The target is a conserved phage C-terminal domain-containing protein from Staphylococcus simulans. Its binding site spans helices, strands and adjoining loops, where a hydrophobic patch is bordered by lysines.

Target sequence: MEQENYFYDESEKYARHFVKAYNDLIRSNMTNSELRLYLYFKTYGQTSGKIFPSFKTINKEIGFAPATTTKAIKGLMTKGYLKVEKEKTQRGLRNNYFLLDPYYSKLKDKTENSKEETKTQIPYKKIIDYLNEKTGKNYSHKTQSHRNFIQARFNEGHTLDDFKYVIDVKVYDWSDSAAMKTYLQPKTLFNSTNFDKYKNETFEDVQARKERMSGRNAKGKVTTVQEDESKWANIDLDKIL

The starting design is a 76-residue minibinder: EHIVLDAGSYPNQDLIEKLNLDFLMVNDDGDDLTVYALNEIPDTVYELTFDTQESMEEFVEEFEEYKKEEEEEEEQ

Structure prediction before any mutation:
């Protein structure tokens, strides 16, 4: 959202325009000329997406000679801040400029690399060992079906902490029931539908459900109360476990 | 450093190879038939002037093809 920071001085008759610069842009490895040229190009970026000032225009508006501009363009391209395309027009070749943001590229690469690097370093053993520890079971982290479920959840952007949480909440939910205890297994806990559901359950909601079931078994109708989903935060998992 | 050359006095491939040109920008100021090029270092800007629009465009195309071929050889 743009700032509503218009100022009208009756003696000047103009509102000043501005560009935003992220802190990491200012703290970057750009040279002074590269930063000034980048910010100059940003003055175009609010309206159209096409940036094509001539060398003469750049010289007039920010005082750069063509040699300075050429070096700054190369530096910005090398550092990932700029792409340039030469376009043939009726009057000859024209330089079209496209601003890039290495922060966005790093965020995209980190997300894609996290999926790939997480896939290559997915902690299958840690996850299965945690499940075995909490359940007393002996599942193998080498079993392909277990690995497939775990990998799929990592591909969706889930984390080791998410797996630990799902294990913790369902161990709390099912460990005291001989019937339900058998479902503490990778294919049940880690499939796409269940994982998402269990990740969003709170210990408070589970506790309330277990109390309703106990009241029902204790010889009478107990009105089932729907839990408010807003209650599923602020449980100290270490205390329960 | 800034060096001005009449590009018409040299074969295009000689300019590209002997100056170790790595990057160029077209001067887009209307009728100015000029290319600003950098060597690989870069420490030198070459201002290459041309007699015709066609010769300038040919130079740019040959440069881009040369760099594409160079990239392919480095990957092999």
């Amino acid at each position: 959202m743009e700032q509503e920071n218009y100022f009208y001085d009756e003696s000047e008759k103009y509102a000043r325009h501005f560009v935003k610069a992220y802190n990491d842009l200012i703290r970057s490895n750009m040279t002074n000329s590269e930063l000034r040229l980048y910010l100059y190009f940003k003055t175009y970026g609010q309206t159209s997406g096409k940036i094509f000032p001539s060398f003469k225009t750049i010289n007039k508006e920010i005082g750069f000679a063509p040699a300075t501009t050429t070096k700054a363009i190369k530096g910005l391209m090398t550092k990932g801040y700029l792409k340039v395309e030469k376009e043939k027009t009726q009057r000859g070749l024209r330089n079209n400029y496209f601003l890039l943001d290495p922060y966005y590229s790093k965020l995209k690469d980190k997300t894609e690399n996290s999926k790939e690097e997480t896939k290559t370093q997915i902690p299958y053993k840690k996850i299965i060992d945690y499940l075995n520890e909490k359940t007393g079971k002996n599942y193998s982290h080498k079993t392909q079906s277990h690995r497939n479920f775990i990998q799929a959840r990592f591909n969706e952007g889930h984390t080791l902490d998410d797996f630990k949480y799902v294990i913790d909440v369902k161990v709390y939910d099912w460990s005291d029931s001989a019937a339900m205890k058998t479902y503490l297994q990778p294919k049940t806990l880690f499939n796409s539908t269940n994982f998402d559901k269990y990740k969003n359950e709170t210990f408070e909601d589970v506790q309330a459900r277990k109390e309703r079931m106990s009241g029902r078994n204790a010889k009478g109708k107990v009105t089932t109360v729907q839990e408010d989903e807003s209650k599923w935060a602020n449980i100290d998992l270490d205390k329960i476990l | 450093e800034h060096i001005v050359l009449d590009a018409g006095s040299y074969p295009n491939q000689d300019l590209i190879e002997k100056l170790n040109l790595d990057f160029l920008m077209v001067n887009d100021d209307g009728d100015d038939l000029t290319v600003y090029a950098l060597n690989e270092i870069p420490d030198t800007v070459y201002e290459l002037t041309f007699d015709t629009q066609e010769s300038m465009e040919e130079f740019v195309e040959e440069f881009e093809e040369y760099k594409k071929e160079e990239e392919e050889e480095e990957e092999q």

All structures and effects on binding described here are computed predictions, not measurements.

At the start, the binder's second strand forms backbone hydrogen bonds with target K86 and N95. From this strand, binder F23 and M25 cover the patch around target F55, I73 and M77, and the following loop reaches target S54 and K56. All substitutions are in the binder.

For the binder in complex with the target, E1Q+D28W is predicted to reduce affinity. Binder E1 only grazes the target, whereas loop residue D28 hydrogen-bonds to target N95 and the backbone of F55. Tryptophan gives up these bonds to lie against target S54, R91, L93 and R94 in a shifted pose. The lost polar anchoring is the likelier cause, although the substitutions are not tested separately.

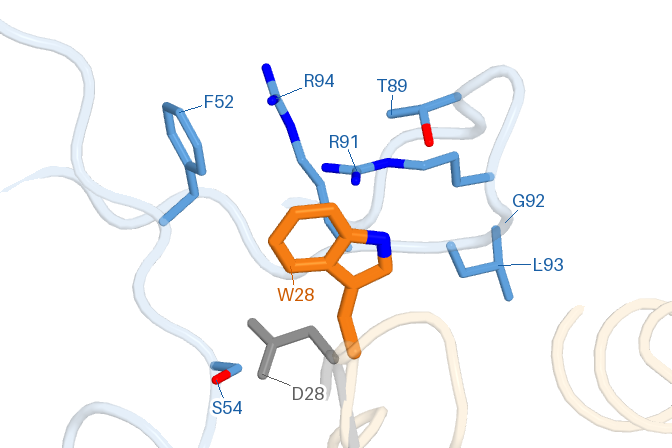
D28W near target S54, R91, L93 and R94, with the old side chain in gray, the new one in orange and target residues in blue. The close-ups each come from a single predicted structure, whose polar contacts are dashed; the text goes by what most predictions agree on, which may be fewer bonds.

There is reason to expect that V26W+Y36V makes binding much weaker. In the starting design, second-strand V26 rests against target K86 and L93, and third-strand Y36 covers target F55, P66 and T70. The variant cannot be placed reliably on the target. Crowding at binder position 26, a gap at position 36, or both could be responsible.

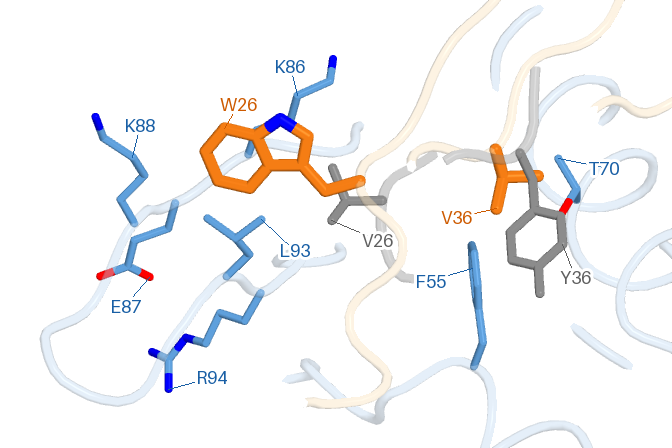
V26W+Y36V, shown with target F55, T70, K86 and L93.

In the M25K variant, predicted recognition of the target is far poorer than in the running best, which is still the starting design. Binder M25 sits among target F55, I73, V84, N95 and Y97, and no dependable binding arrangement emerges with lysine there. Burying a positive charge in this largely nonpolar pocket is probably too costly.

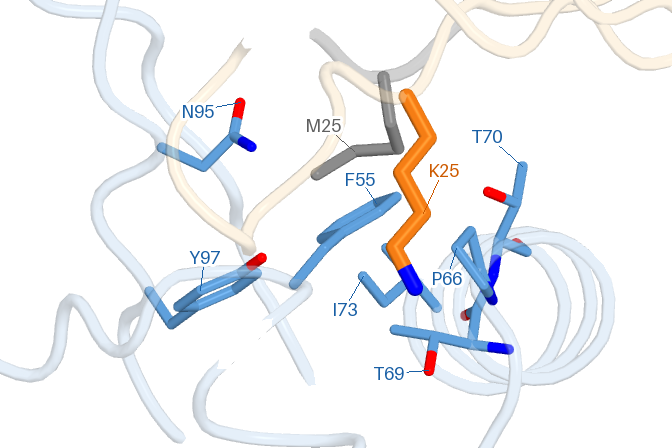
M25K laid onto the earlier pose, among target F55, I73, N95 and Y97.

The computed assessment of M25I+N27D is a probable gain in affinity. Isoleucine keeps a hydrophobic group against target F55, I73 and N95, though it no longer reaches V84 or Y97. In the binder loop, N27 only brushes target F55, whereas D27 lies against target K56. The pose shifts, binder D32 gains a salt bridge to that lysine, and binder D28 settles against target R94 and N95. A more acidic loop plausibly suits this basic surface, but neither substitution can be credited alone. Both are carried forward.

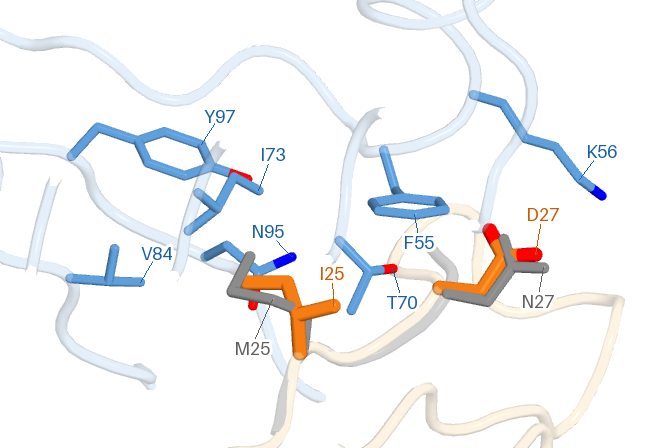
M25I+N27D, shown with target F55, K56, I73 and N95.

The L19W variant's modelled grip on the target is about as tight as before. Position 19 lies in the binder's first helix, and neither side chain makes a lasting target contact, which may explain why the added bulk matters little despite a shift in pose. The substitution is not retained.

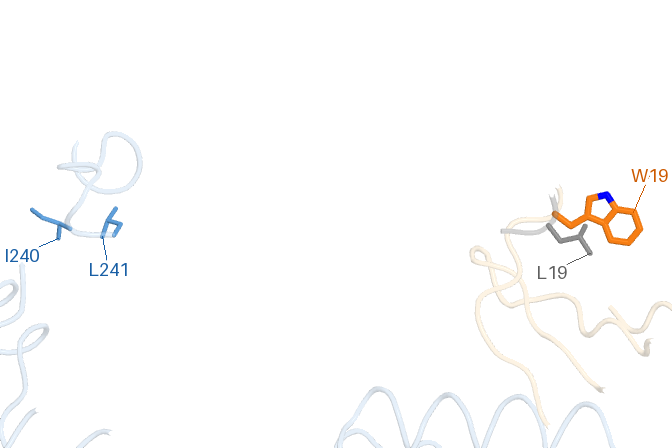
L19W, shown with target I240 and L241.

In the complex, I3E+Y46W is predicted to be affinity-neutral. These positions, in the binder's first and fourth strands, have no persistent target contact before or after. The pose shifts and binder E64 gains a salt bridge to target K86 without evident benefit, so the running best is unchanged.

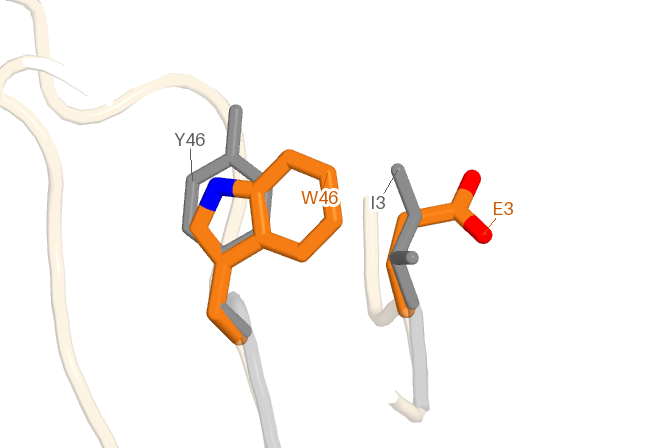
I3E+Y46W, with no target residue near enough to be drawn.

E70D is expected to make binding neither appreciably stronger nor weaker. It shortens an acidic side chain in the binder's second helix, and neither form steadily engages the target. The salt bridge from binder E64 to target K86 again appears in a shifted pose, suggesting that it adds little. The design is set aside.

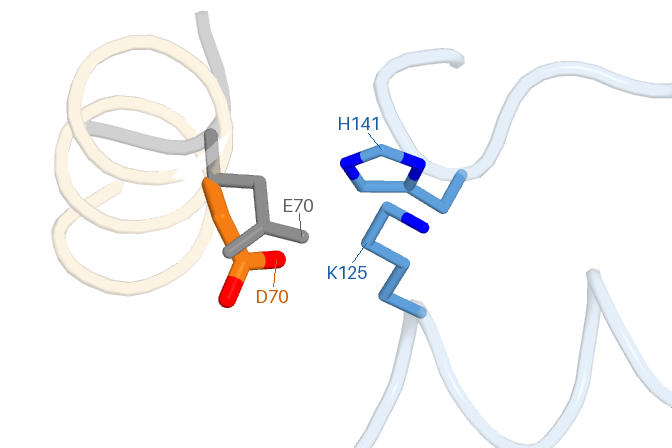
E70D, shown with target K125 and H141.

In the M56I+E70L variant, modelled recognition of the target is poorer than in the running best. Both positions are in the binder's second helix. The new leucine touches target T193, outside the main site, while binder position 56 remains without a stable contact. Meanwhile, binder L24 loses its packing against target K86, and binder D28 loses its hydrogen bonds to the backbone of target F55 and N95. A peripheral contact apparently does not offset these losses.

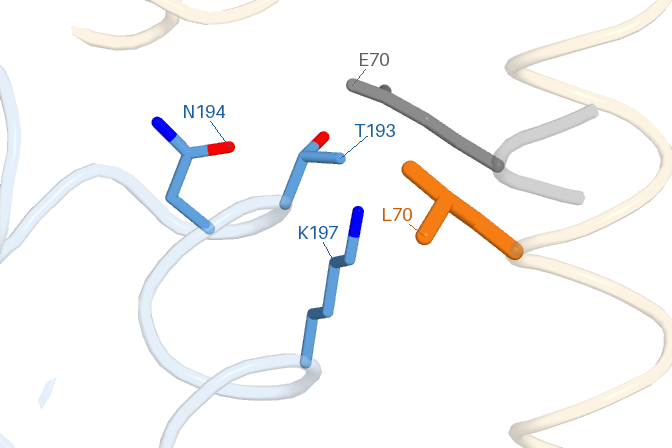
E70L, shown with target T193, N194 and K197.

The prediction for D32T is a probable loss in affinity. Binder loop residue D32 forms a salt bridge with target K56, whereas the uncharged threonine finds no regular partner. Nearby, binder D28 loses packing and a hydrogen bond with target N95. The charge pair may therefore help to position the whole loop, and D32 is kept.

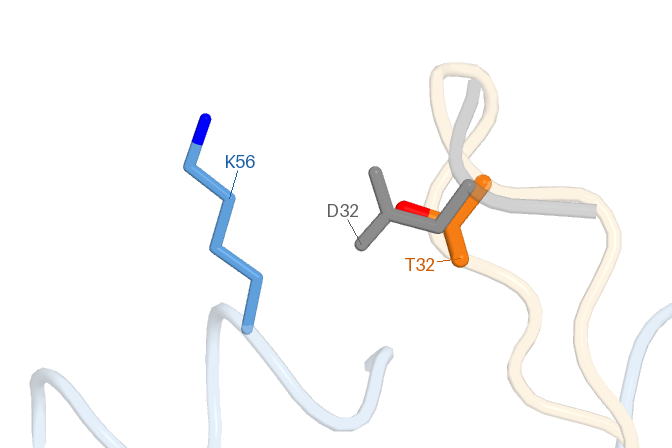
D32T, shown with target K56.

The P42D variant's predicted grip on the target is tighter than before. The proline, in a binder loop, only skims target K71, and the aspartate has no consistent contact of its own. However, binder D43 gains a salt bridge to target K71, and binder E40 comes to rest against target K74. In exchange, binder D22 loses its salt bridge to target K74, and binder L38 leaves target T70. The benefit seems indirect: removing proline may let the loop rearrange, and the extra negative charge may suit the nearby lysines. P42D joins M25I+N27D in the running best.

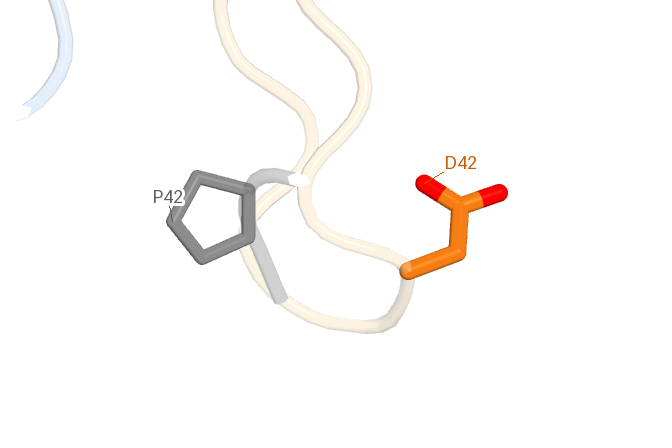
P42D, with no target residue close enough to be drawn.

For the bound complex, D27W+G30E is computed to be a strongly affinity-reducing change. In the running best, binder D27 forms a salt bridge with target K56. Tryptophan spreads over target F55, K56 and P66 but cannot pair with the charge. In the same loop, glutamate replaces a glycine that has no steady contact and forms a salt bridge with target R91. Despite this and other new contacts, binder L24 and V26 lose packing against target K86, and binder I25 leaves target T70, which suggests a less well seated second strand.

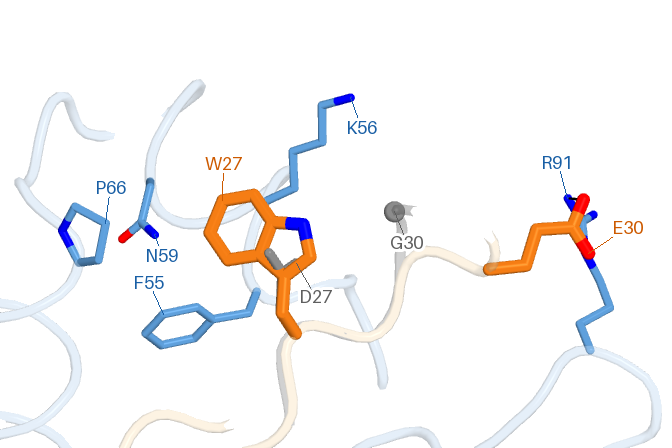
D27W+G30E, shown with target F55, K56, P66 and R91.

There is reason to expect that D27Q makes binding much weaker. The neutral glutamine forms a backbone hydrogen bond with target F55, but the salt bridge to target K56 is gone. Binder D29 pairs with that lysine instead, yet in the shifted pose binder I25, V26 and D28 lose packing against target T70, K86 and N95, respectively. This single substitution suggests that the placement of the acidic group matters, since a neighboring one does not compensate.

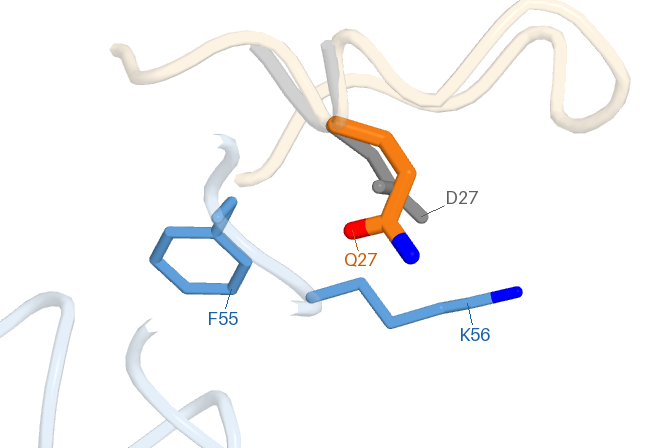
D27Q, shown with target F55 and K56.

In the L24I+M56I variant, predicted recognition is poorer than in the running best. Binder L24, in the second strand, lies against target K86 and makes a backbone hydrogen bond to it, whereas I24 hardly reaches it. The salt bridge from binder D27 to target K56 also disappears, as does the hydrogen bond from binder D28 to target F55. Binder position 56 again has no lasting target contact.

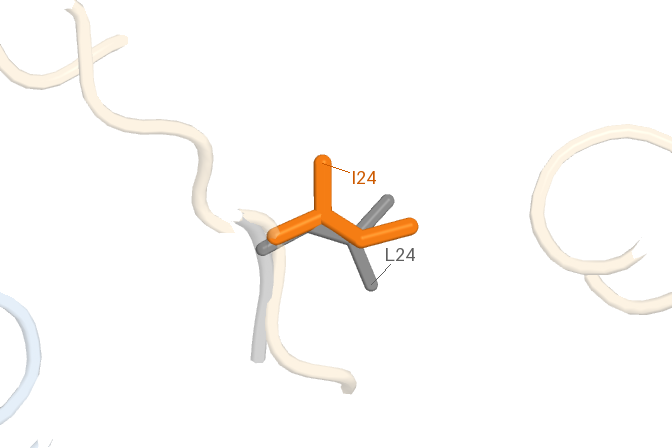
L24I in the L24I+M56I design, with no target residue near enough to be drawn.

For L24I alone, the computed result is probably no real difference in affinity. Here isoleucine preserves both the packing and the backbone hydrogen bond with target K86, so it seems tolerated, though it is not carried forward. The preceding loss therefore points to M56I, alone or in combination with L24I. Both designs containing M56I fare worse, possibly because a β-branched residue disturbs the binder's helix, but no direct contact explains this.

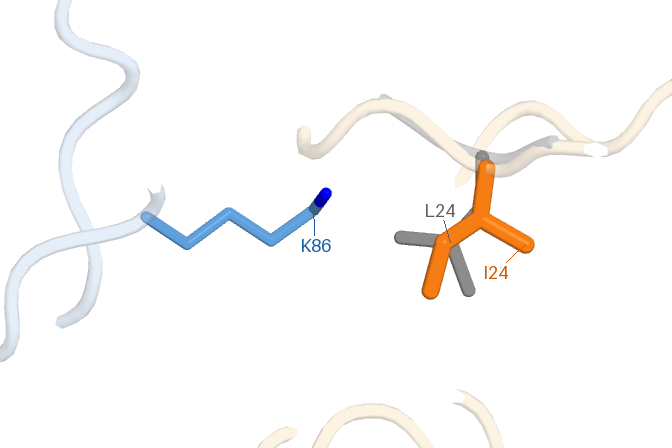
L24I, shown with target K86.

The Y36Q+E57D variant's modelled grip on the target is far looser than before. Binder Y36 spans target F55, P66 and T70, of which glutamine keeps only F55. In the binder's second helix, the shorter D57 still touches target L93 but loses the salt bridge that E57 makes with target K88. The pose shifts, and binder D27 loses its salt bridge to target K56. Reduced aromatic coverage and reduced reach may both contribute.

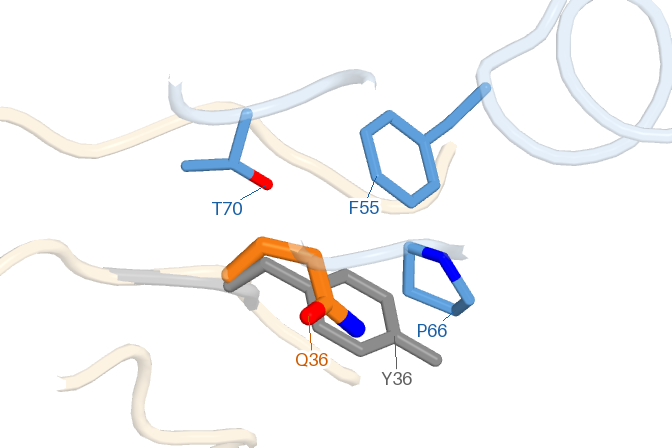
Y36Q, shown with target F55, P66 and T70.

In complex with the target, D27F is predicted to reduce affinity sharply. Phenylalanine lies against target F55 and K56 but cannot replace the aspartate's salt bridge. In the shifted pose, binder D32 also loses its bridge to target K56, although binder D29 gains one. Tryptophan, glutamine and phenylalanine are all larger than aspartate and uncharged, so either property could underlie the losses at this loop position.

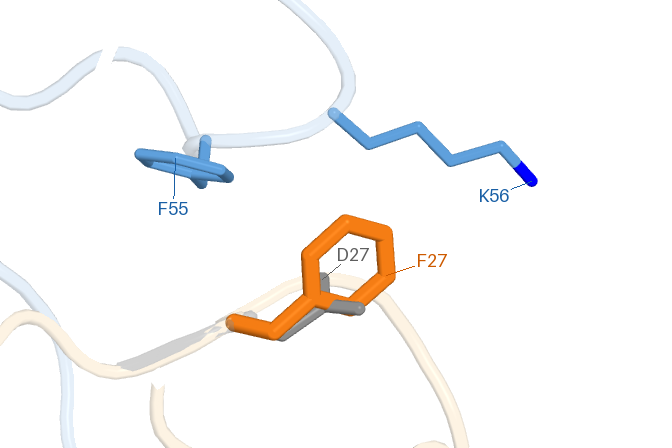
D27F, shown with target F55 and K56.

The best design overall carries M25I+N27D+P42D. It is predicted to bind far better than the starting design, and its interface is modelled with confidence.

Final sequence: EHIVLDAGSYPNQDLIEKLNLDFLIVDDDGDDLTVYALNEIDDTVYELTFDTQESMEEFVEEFEEYKKEEEEEEEQ

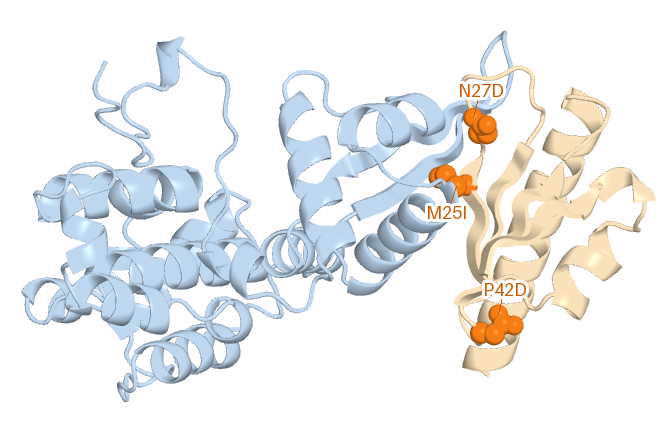
The final complex, with the target in pale blue, the binder in pale orange and the side chains changed by M25I+N27D+P42D as orange spheres.

The predictions favor a binder with a hydrophobic center and an acidic rim. At the center, binder F23, I25 and Y36 cover the patch around target F55, T70 and I73, while binder L24 and V26 hold the strand to target K86 and N95 through backbone hydrogen bonds. Position 25 suits a nonpolar side chain, and position 24 accepts leucine or isoleucine. A compact residue at 26 and an aromatic one at 36 appear preferable, although that evidence comes from paired substitutions.

At the rim, the favored design directs binder D27 and D32 at target K56 and keeps D28 for hydrogen bonds to target F55 and N95. Binder D43 and E57 pair with target K71 and K88, respectively, and aspartate is preferred to proline at binder position 42. The predictions argue against a buried charge at binder position 25, larger neutral residues at 27 and loss of the acid at 32, and more tentatively against tryptophan at 28 and isoleucine at 56. New contacts bring no expected gain when they come at the expense of the central strand and its acidic loop.